Mutations in an antibody Fv against a PTS EIIB domain

The target was the PTS EIIB type-2 domain-containing protein from the Terrabacteria group.

Target sequence: MKKIVIACGAGLATSSMVKDKVEAILKQKGIAFQTVQCTLTEVDNYDGSVDLIITTMRVRKKYHSPVLSGSAYLSGVNEDEVTAKMLEILQG

Starting heavy and light chains, each numbered sequentially: VH: EVQLVQSGAEVKKPGESLKISCKGSGYNFTKNDIGWVRQMPGKGLEWMGLIEPFSLFAEYSPSFQGQVTISADKSITTAYLQWSSLKASDTAMYYCARFNEEETDAYDSWGQGTLVTVSS VL: DIVMTQTPLSSPVTLGQPASISCRSSQSLEHSKGTYLLSWLQQRPGQPPRLLIYEASNRFSGVPDRFSGSGAGTDFTLKISRVEAEDVGVYYCMQTYGITDTFGGGTKVEIK

Predicted structure:
């Protein structure tokens, strides 16, 4: 079971779009997962206890859990490379 | 060596469009964001926003959201700042700068600046 | 946006004497323990800005050792131990911690 946080700064629409794309990819790859959407201020509650934090905006604070930018999923550019990085982190 | 070379000075009239450029070299363009900074005559520095060349996703200062478009073309390692309709108040020096996430977490290389003059 | 407040606005200094510039942020800039995303830039007359100090206290490559940065949390200082003629210009603090990046208002250093 892989635990993933999807963090937003402002609206839930952008993080929901990223969440939907991430979940679809993981389902297709047969990876068991649990996702949580939260705000940037709430990320600290999950840091160190999840396998991956995906951000929908720029984040400069360092976390114990791995961090990946989901901006490619918002723009539609280089989604495959971000997906490869995500799978590398989750499958080791 | 890291270099950012900007397009030349522009003299425009209100209502005209403009696209200025910033060509990066000497580093991995897709791994480093490019920010745009405005300096009005005799004034301080203002961060306008940045482009992530990897994703082509742009972030904007609230003051500039909807006022300009920031973009990039990865194939020629070039970032752009664009106005659809210039105003006289857009008269300023515009700088691009590379954000070095890997080493400094700061803008550690700067373009020479592009002077934009907007007058009737 | 994180508000950056610089003092003084102007710092006339006798050649060879020290200068000190203060920068205060509206919130902590700590990106990891002991590391703050605060930089200092120098803009000489007619030139683009250049990086002097990153992460509050690290001198960037090629910057003379008379420049030093210090501070933590929300309070930061740039010091020039012995001002030279080439140090004339405007100095800006800048935070790169937040969603948006912001500058201080600038401090003009000039020789009196």
């Amino acid at each position: 079971m892989k635990k993933i946080v999807i963090a937003c700064g402002a609206g839930l629409a952008t993080s929901s779009m990223v969440k939907d794309k991430v979940e679809a990819i993981l389902k297709q790859k047969g990876i068991a997962f649990q996702t949580v959407q939260c705000t940037l201020t709430e990320v600290d509650n999950y840091d160190g206890s999840v396998d991956l934090i995906i951000t929908t905006m720029r984040v400069r604070k360092k976390y114990h859990s791995p961090v990946l930018s989901g901006s490619a999923y918002l723009s539609g550019v280089n989604e495959d490379e971000v997906t490869a990085k995500m799978l590398e982190i989750l499958q080791g | 060596e890291v270099q950012l070379v900007q397009s030349g000075a522009e003299v425009k009239k209100p209502g005209e469009s403009l696209k200025i450029s910033c060509k990066g070299s000497g580093y991995n363009f897709t791994k480093n964001d490019i920010g745009w900074v405005r300096q009005m005559p005799g004034k301080g520095l203002e961060w306008m926003g940045l482009i992530e060349p990897f994703s082509l996703f742009a972030e904007y200062s609230p003051s500039f959201q909807g006022q300009v478009t920031i973009s990039a073309d990865k194939s020629i390692t070039t970032a752009y700042l664009q106005w659809s309709s210039l105003k006289a108040s857009d008269t300023a020096m515009y700088y691009c700068a590379r954000f070095n996430e890997e080493e400094t977490d700061a803008y550690d290389s700067w373009g020479q600046g592009t002077l934009v003059t907007v007058s009737s | 946006d994180i508000v950056m407040t610089q003092t003084p606005l102007s710092s006339p200094v006798t050649l060879g004497q020290p200068a000190s510039i203060s920068c205060r942020s509206s919130q902590s800039l700590e990106h990891s323990k002991g590391t703050y995303l605060l930089s200092w830039l120098q803009q000489r007359p007619g030139q683009p800005p250049r990086l002097l100090i990153y992460e509050a206290s690290n001198r960037f490559s090629g910057v003379p050792d008379r420049f030093s940065g210090s501070g933590a949390g929300t309070d930061f200082t740039l010091k020039i131990s012995r001002v030279e003629a080439e140090d004339v210009g405007v100095y800006y603090c800048m935070q790169t911690y937040g969603i948006t990046d912001t500058f201080g208002g600038g401090t003009k250093v000039e020789i009196k």

Every structure here was predicted, and each judgment of binding was computed from those models rather than measured.

(1) Heavy p.Ser55Gly/p.Leu56Phe, in CDR-H2, was expected to hurt binding relative to the starting design, the first parent. Heavy Ser55 had hydrogen-bonded to target Ser71, packed against Ser71 and Ala72, and made a backbone hydrogen bond to Ser75, while heavy Leu56 rested on target Val77. The mutant could not be placed reliably, so the lost hydroxyl and the bulkier neighbor were both only possible causes.

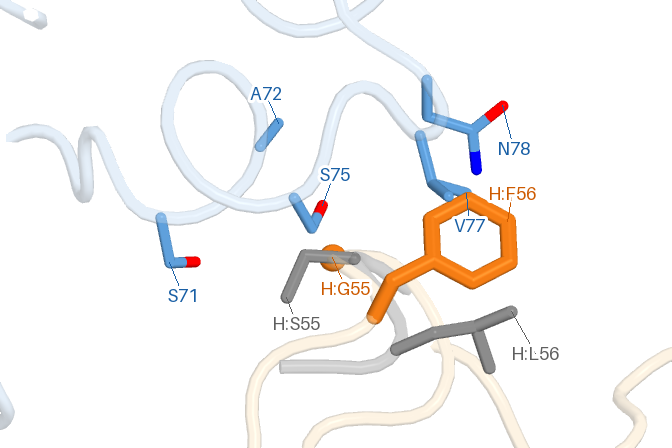
Heavy p.Ser55Gly/p.Leu56Phe overlaid on the parent's pose, with old side chains gray, new ones orange, and target residues, including Ser71, Ala72 and Val77, blue. Throughout, dashed lines are the polar contacts of just the one model drawn; some don't hold up in repeat predictions, and the text doesn't count them.

(2) On its own, heavy p.Ser55Gln was expected to hurt. No dependable binding pose emerged. Glutamine can also form hydrogen bonds, but it was probably too long for the place serine occupied against the target helix at Ser71 and Ala72.

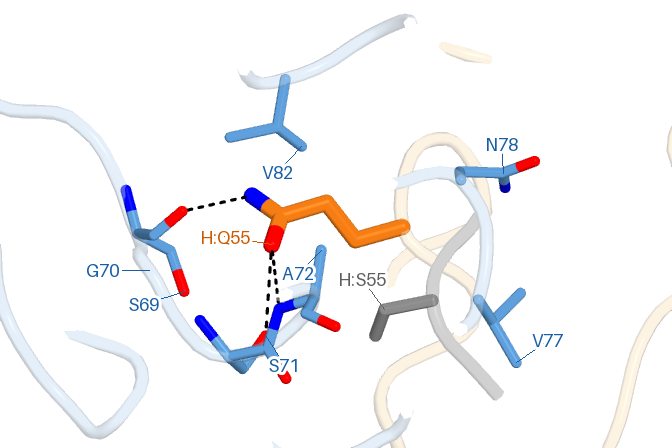
Heavy p.Ser55Gln near target Ser71, Ala72 and Asn78.

(3) The CDR-H2 pair heavy p.Phe54Trp/p.Phe57Glu was expected to hurt greatly. In the parent, heavy Phe54 lay against target Asn78, Glu81 and Val82, and heavy Phe57 against target Ser71 and Leu74. The mutant's placement was uncertain. Tryptophan may have crowded the first site, or glutamate may have put an unwelcome charge beside nonpolar Leu74.

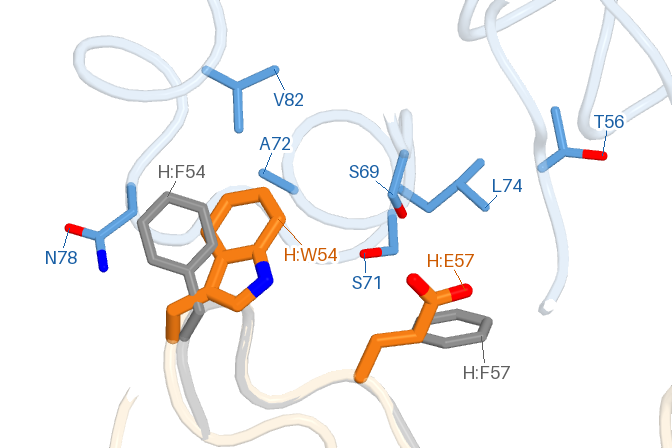
Heavy p.Phe54Trp/p.Phe57Glu overlaid on the parent's pose, with target Ser71, Leu74, Asn78 and Val82.

(4) Combining heavy p.Phe57Tyr with light p.Tyr97Asp, in CDR-L3, was expected to make little difference. Heavy Tyr57 kept the packing on target Ser71 and Leu74, suggesting that either ring suited this surface. Light Asp97 lost tyrosine's contact with target Lys61, despite its complementary charge. Elsewhere, heavy Asp33 gained a salt bridge to target Arg60 and light His31 reached target Lys61, perhaps compensating. The parent was retained.

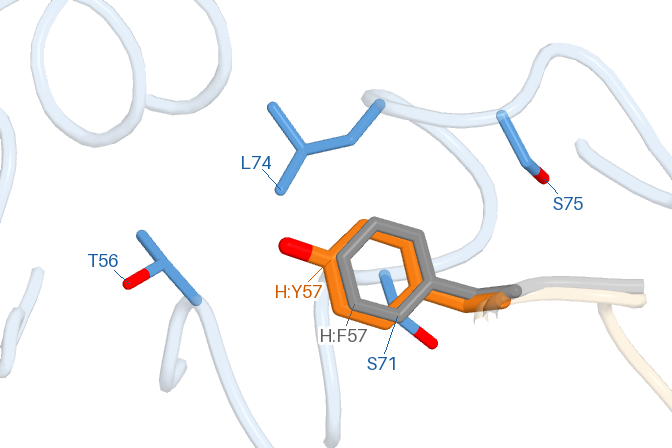
Heavy p.Phe57Tyr beside target Ser71, Leu74 and Ser75.

(5) Heavy p.Leu56Ile with light p.Ile99Thr was expected neither to help nor to hurt, and was not kept. Heavy Ile56 met target Val77 as leucine had. In CDR-L3, the smaller, more polar light Thr99 gave up packing on target Leu40 and Met57 but preserved the backbone hydrogen bond to target Arg58, which heavy Glu59 now also touched. That backbone bond may have mattered more than the side chain.

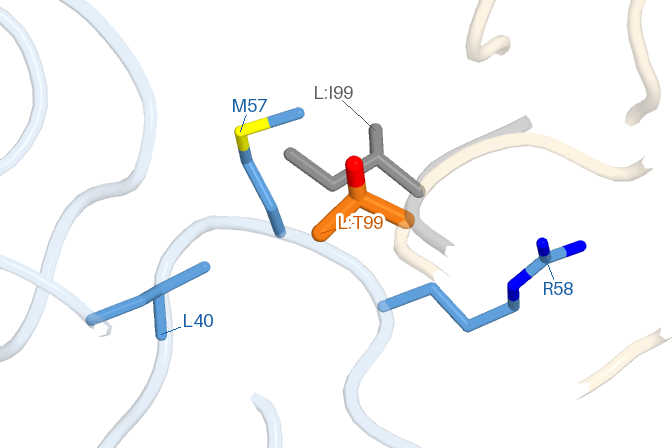
Light p.Ile99Thr with target Leu40, Met57 and Arg58.

(6) Next came heavy p.Glu52His/p.Phe54Lys, which was expected to hurt severely. Heavy Glu52 had hydrogen-bonded to target Ser71, and heavy Phe54 had offered a broad ring to target Asn78, Glu81 and Val82. Lysine might in principle have paired with Glu81, but the prediction gave no trustworthy arrangement, and neither mutation could be blamed alone.

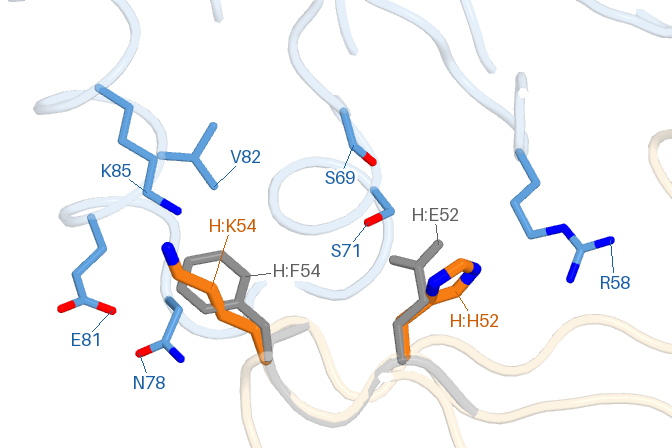
Heavy p.Glu52His/p.Phe54Lys overlaid on the parent's pose, with target Ser71, Asn78, Glu81 and Val82.

(7) In CDR-L3, light p.Asp101His was expected to hurt greatly. The aspartate had formed a salt bridge with target Arg58, which a mostly neutral histidine would be unlikely to replace. Although the mutant's pose was unresolved, this single mutation pointed to a need for negative charge here.

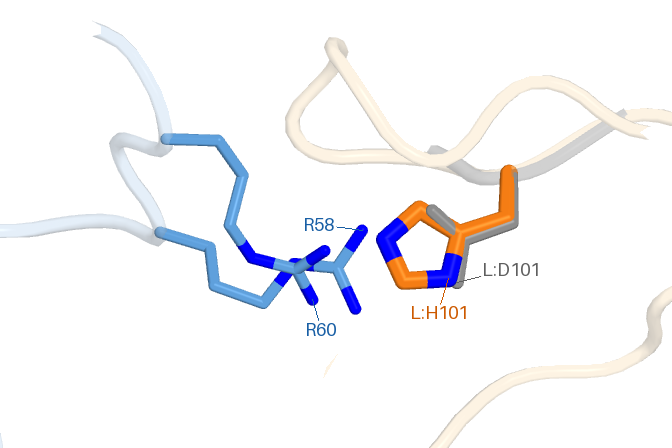
Light p.Asp101His overlaid on the parent's pose beside target Arg58 and Arg60.

(8) At the same position, light p.Asp101Trp was expected to hurt, again leaving no reliable pose. Both replacements removed the carboxylate facing target Arg58 and added a ring. The larger tryptophan was the less damaging, so lost charge seemed a better shared explanation than size alone.

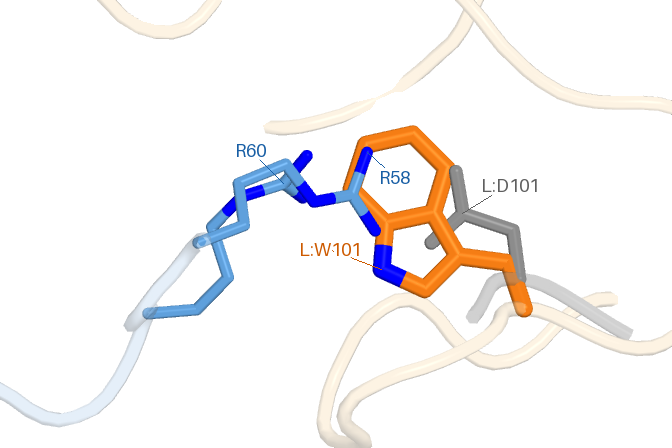
Light p.Asp101Trp superimposed on the parent's pose beside target Arg58 and Arg60.

(9) The CDR-L1 pair light p.His31Arg/p.Ser32Asp was expected to help, and this mutant became the parent. Light Arg31 traded histidine's hydrogen bond to the backbone of target Arg60 for packing on that residue, while keeping its packing and backbone-to-backbone hydrogen bond with target Lys62. Light Asp32 touched Lys62 as serine had and added a salt bridge. That attraction may have offset the like charges of light Arg31 and target Lys62, though the mutations were not tested separately.

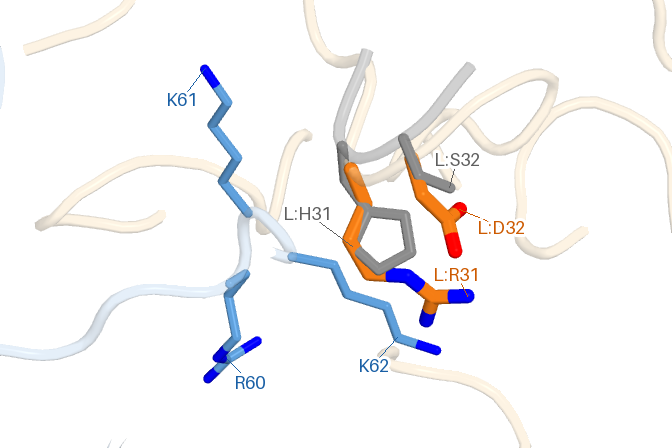
Light p.His31Arg/p.Ser32Asp along target Arg60, Lys61 and Lys62.

(10) Adding hydroxyls in CDR-H2 and CDR-H3 through heavy p.Phe54Tyr/p.Phe99Tyr was expected to hurt. Heavy Tyr54 gained a hydrogen bond to target Glu81 but lost contact with Val82. Heavy Tyr99 still lay against target Arg60 and now hydrogen-bonded to it. Polar groups must shed water to enter an interface, and the new bonds perhaps failed to repay that cost.

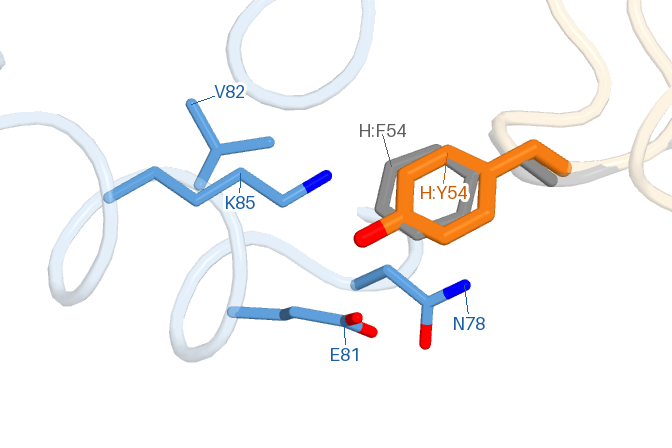
Heavy p.Phe54Tyr with target Asn78, Glu81 and Val82.

(11) Light p.Arg31Ala/p.Lys33Asp was expected to hurt substantially. Alanine removed the long side chain that had lain against target Arg60 and Lys62, whereas light Lys33 had made no lasting contact. With no credible pose, lost packing and an altered CDR-L1 shape both remained plausible. Making the loop more negative was evidently not enough to suit this basic stretch.

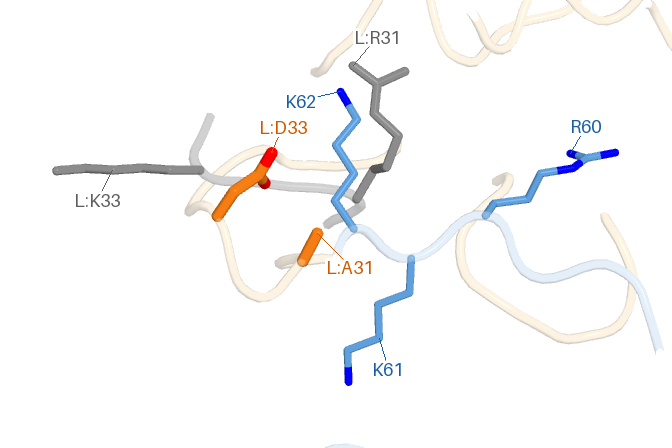
Light p.Arg31Ala/p.Lys33Asp near target Arg60, Lys61 and Lys62.

(12) With heavy p.Leu56Ile/p.Tyr107Trp, binding was expected to stay about the same, and the parent stood. Heavy Ile56 again met target Val77, while heavy position 107, in CDR-H3, went from grazing target Arg58 to grazing Arg60. Heavy Glu59 gained contact with target Met57. Meanwhile, target Lys62 lost its backbone bond with light Arg31 and its packing and salt bridge with light Asp32, a warning against crediting that bridge alone for the earlier gain.

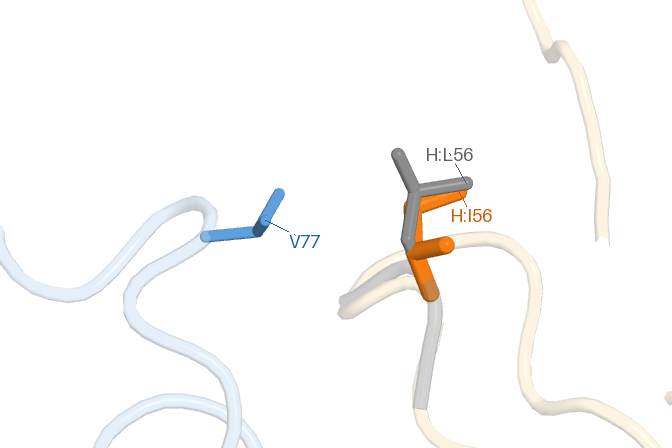
Heavy p.Leu56Ile beside target Val77.

(13) The single CDR-H2 mutation heavy p.Leu50His was expected to help and was carried forward. Histidine lay against target Arg58, as leucine had. Nearby, heavy Glu59 gained packing on target Met57, and light Thr100 gained a backbone hydrogen bond to target Arg58. A flat, polar ring may have suited arginine's guanidinium group better than an aliphatic side chain, letting the surrounding loops settle.

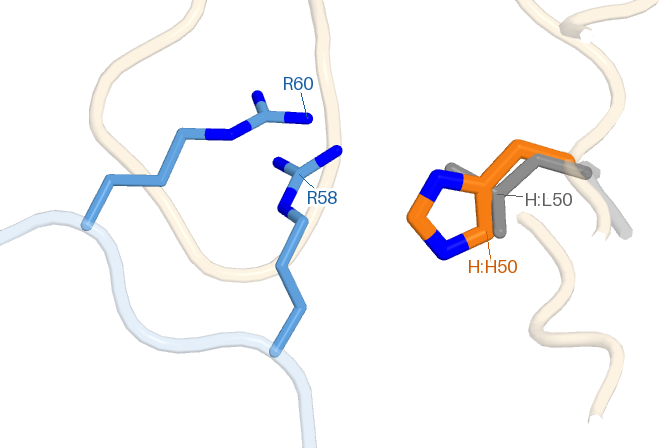
Heavy p.Leu50His with target Arg58 and Arg60.

(14) Shortening side chains with heavy p.Glu52Ser/p.Phe54Ser was expected to hurt. Heavy Ser52 no longer bonded to target Ser71, and heavy Ser54 kept the backbone hydrogen bond to target Asn78 but lost the packing on Asn78 and Glu81. Heavy Ser55 also stopped packing on target Ser71, although heavy Phe57 gained contact with target Ser75. The new serines were probably too small to span this surface.

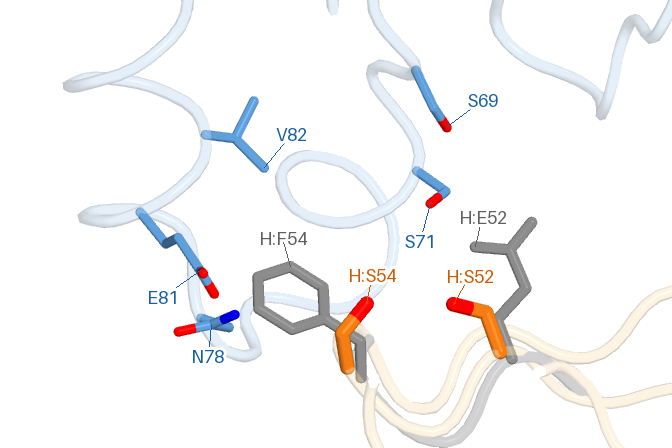
Heavy p.Glu52Ser/p.Phe54Ser near target Ser71, Asn78 and Glu81.

(15) Heavy p.Pro53Thr together with light p.Tyr97Leu was expected to help, and both were kept. Neither residue at heavy position 53 steadily touched the target, and light Leu97 rested on target Lys61 as tyrosine had. Heavy Phe57 gained packing on target Ser75, while light Leu37 lost contact with target Arg60. These contacts did not clearly explain the gain, though replacing proline may have relaxed CDR-H2.

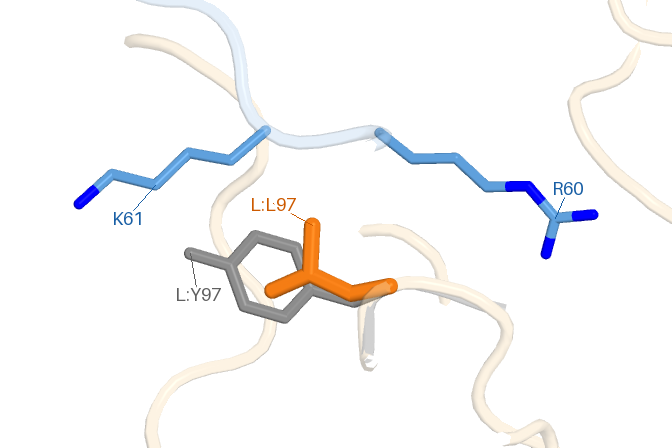
Light p.Tyr97Leu beside target Arg60 and Lys61.

That mutant was the best design overall, carrying heavy p.Leu50His/p.Pro53Thr and light p.His31Arg/p.Ser32Asp/p.Tyr97Leu. Together, these mutations were expected to help greatly relative to the start, and the interface was modelled with confidence.

Final sequences: VH: EVQLVQSGAEVKKPGESLKISCKGSGYNFTKNDIGWVRQMPGKGLEWMGHIETFSLFAEYSPSFQGQVTISADKSITTAYLQWSSLKASDTAMYYCARFNEEETDAYDSWGQGTLVTVSS VL: DIVMTQTPLSSPVTLGQPASISCRSSQSLERDKGTYLLSWLQQRPGQPPRLLIYEASNRFSGVPDRFSGSGAGTDFTLKISRVEAEDVGVYYCMQTLGITDTFGGGTKVEIK

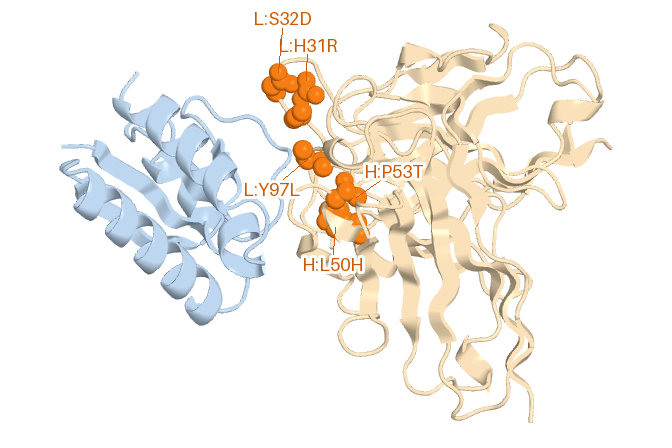
The whole final complex, with the target pale blue, the binder pale orange, and side chains that differ from the start as orange spheres.

Along the target's basic loop from Arg58 to Lys62, the predictions favored an acidic light Asp101, which bridged to target Arg58 and Arg60 in the final model, and rings at heavy His50 and Phe99 against those arginines. CDR-L3 backbone hydrogen bonds supported this grip. Light Arg31 and Asp32 were favored as a pair beside target Lys62, though their final contacts included no salt bridge, while light positions 97 and 99 appeared more tolerant.

Across the target's surface from Ser71 to Val82, the predictions favored hydrogen bonding from heavy Glu52 and a small heavy Ser55, phenylalanine at heavy 54, leucine or isoleucine at heavy 56, and an aromatic ring at heavy 57. They argued most directly against putting a ring in place of light Asp101 or lengthening heavy Ser55. Paired mutations also cautioned against replacing heavy Glu52 or Phe54, charging heavy 57, trimming light Arg31, or assuming that extra hydrogen bonds would help.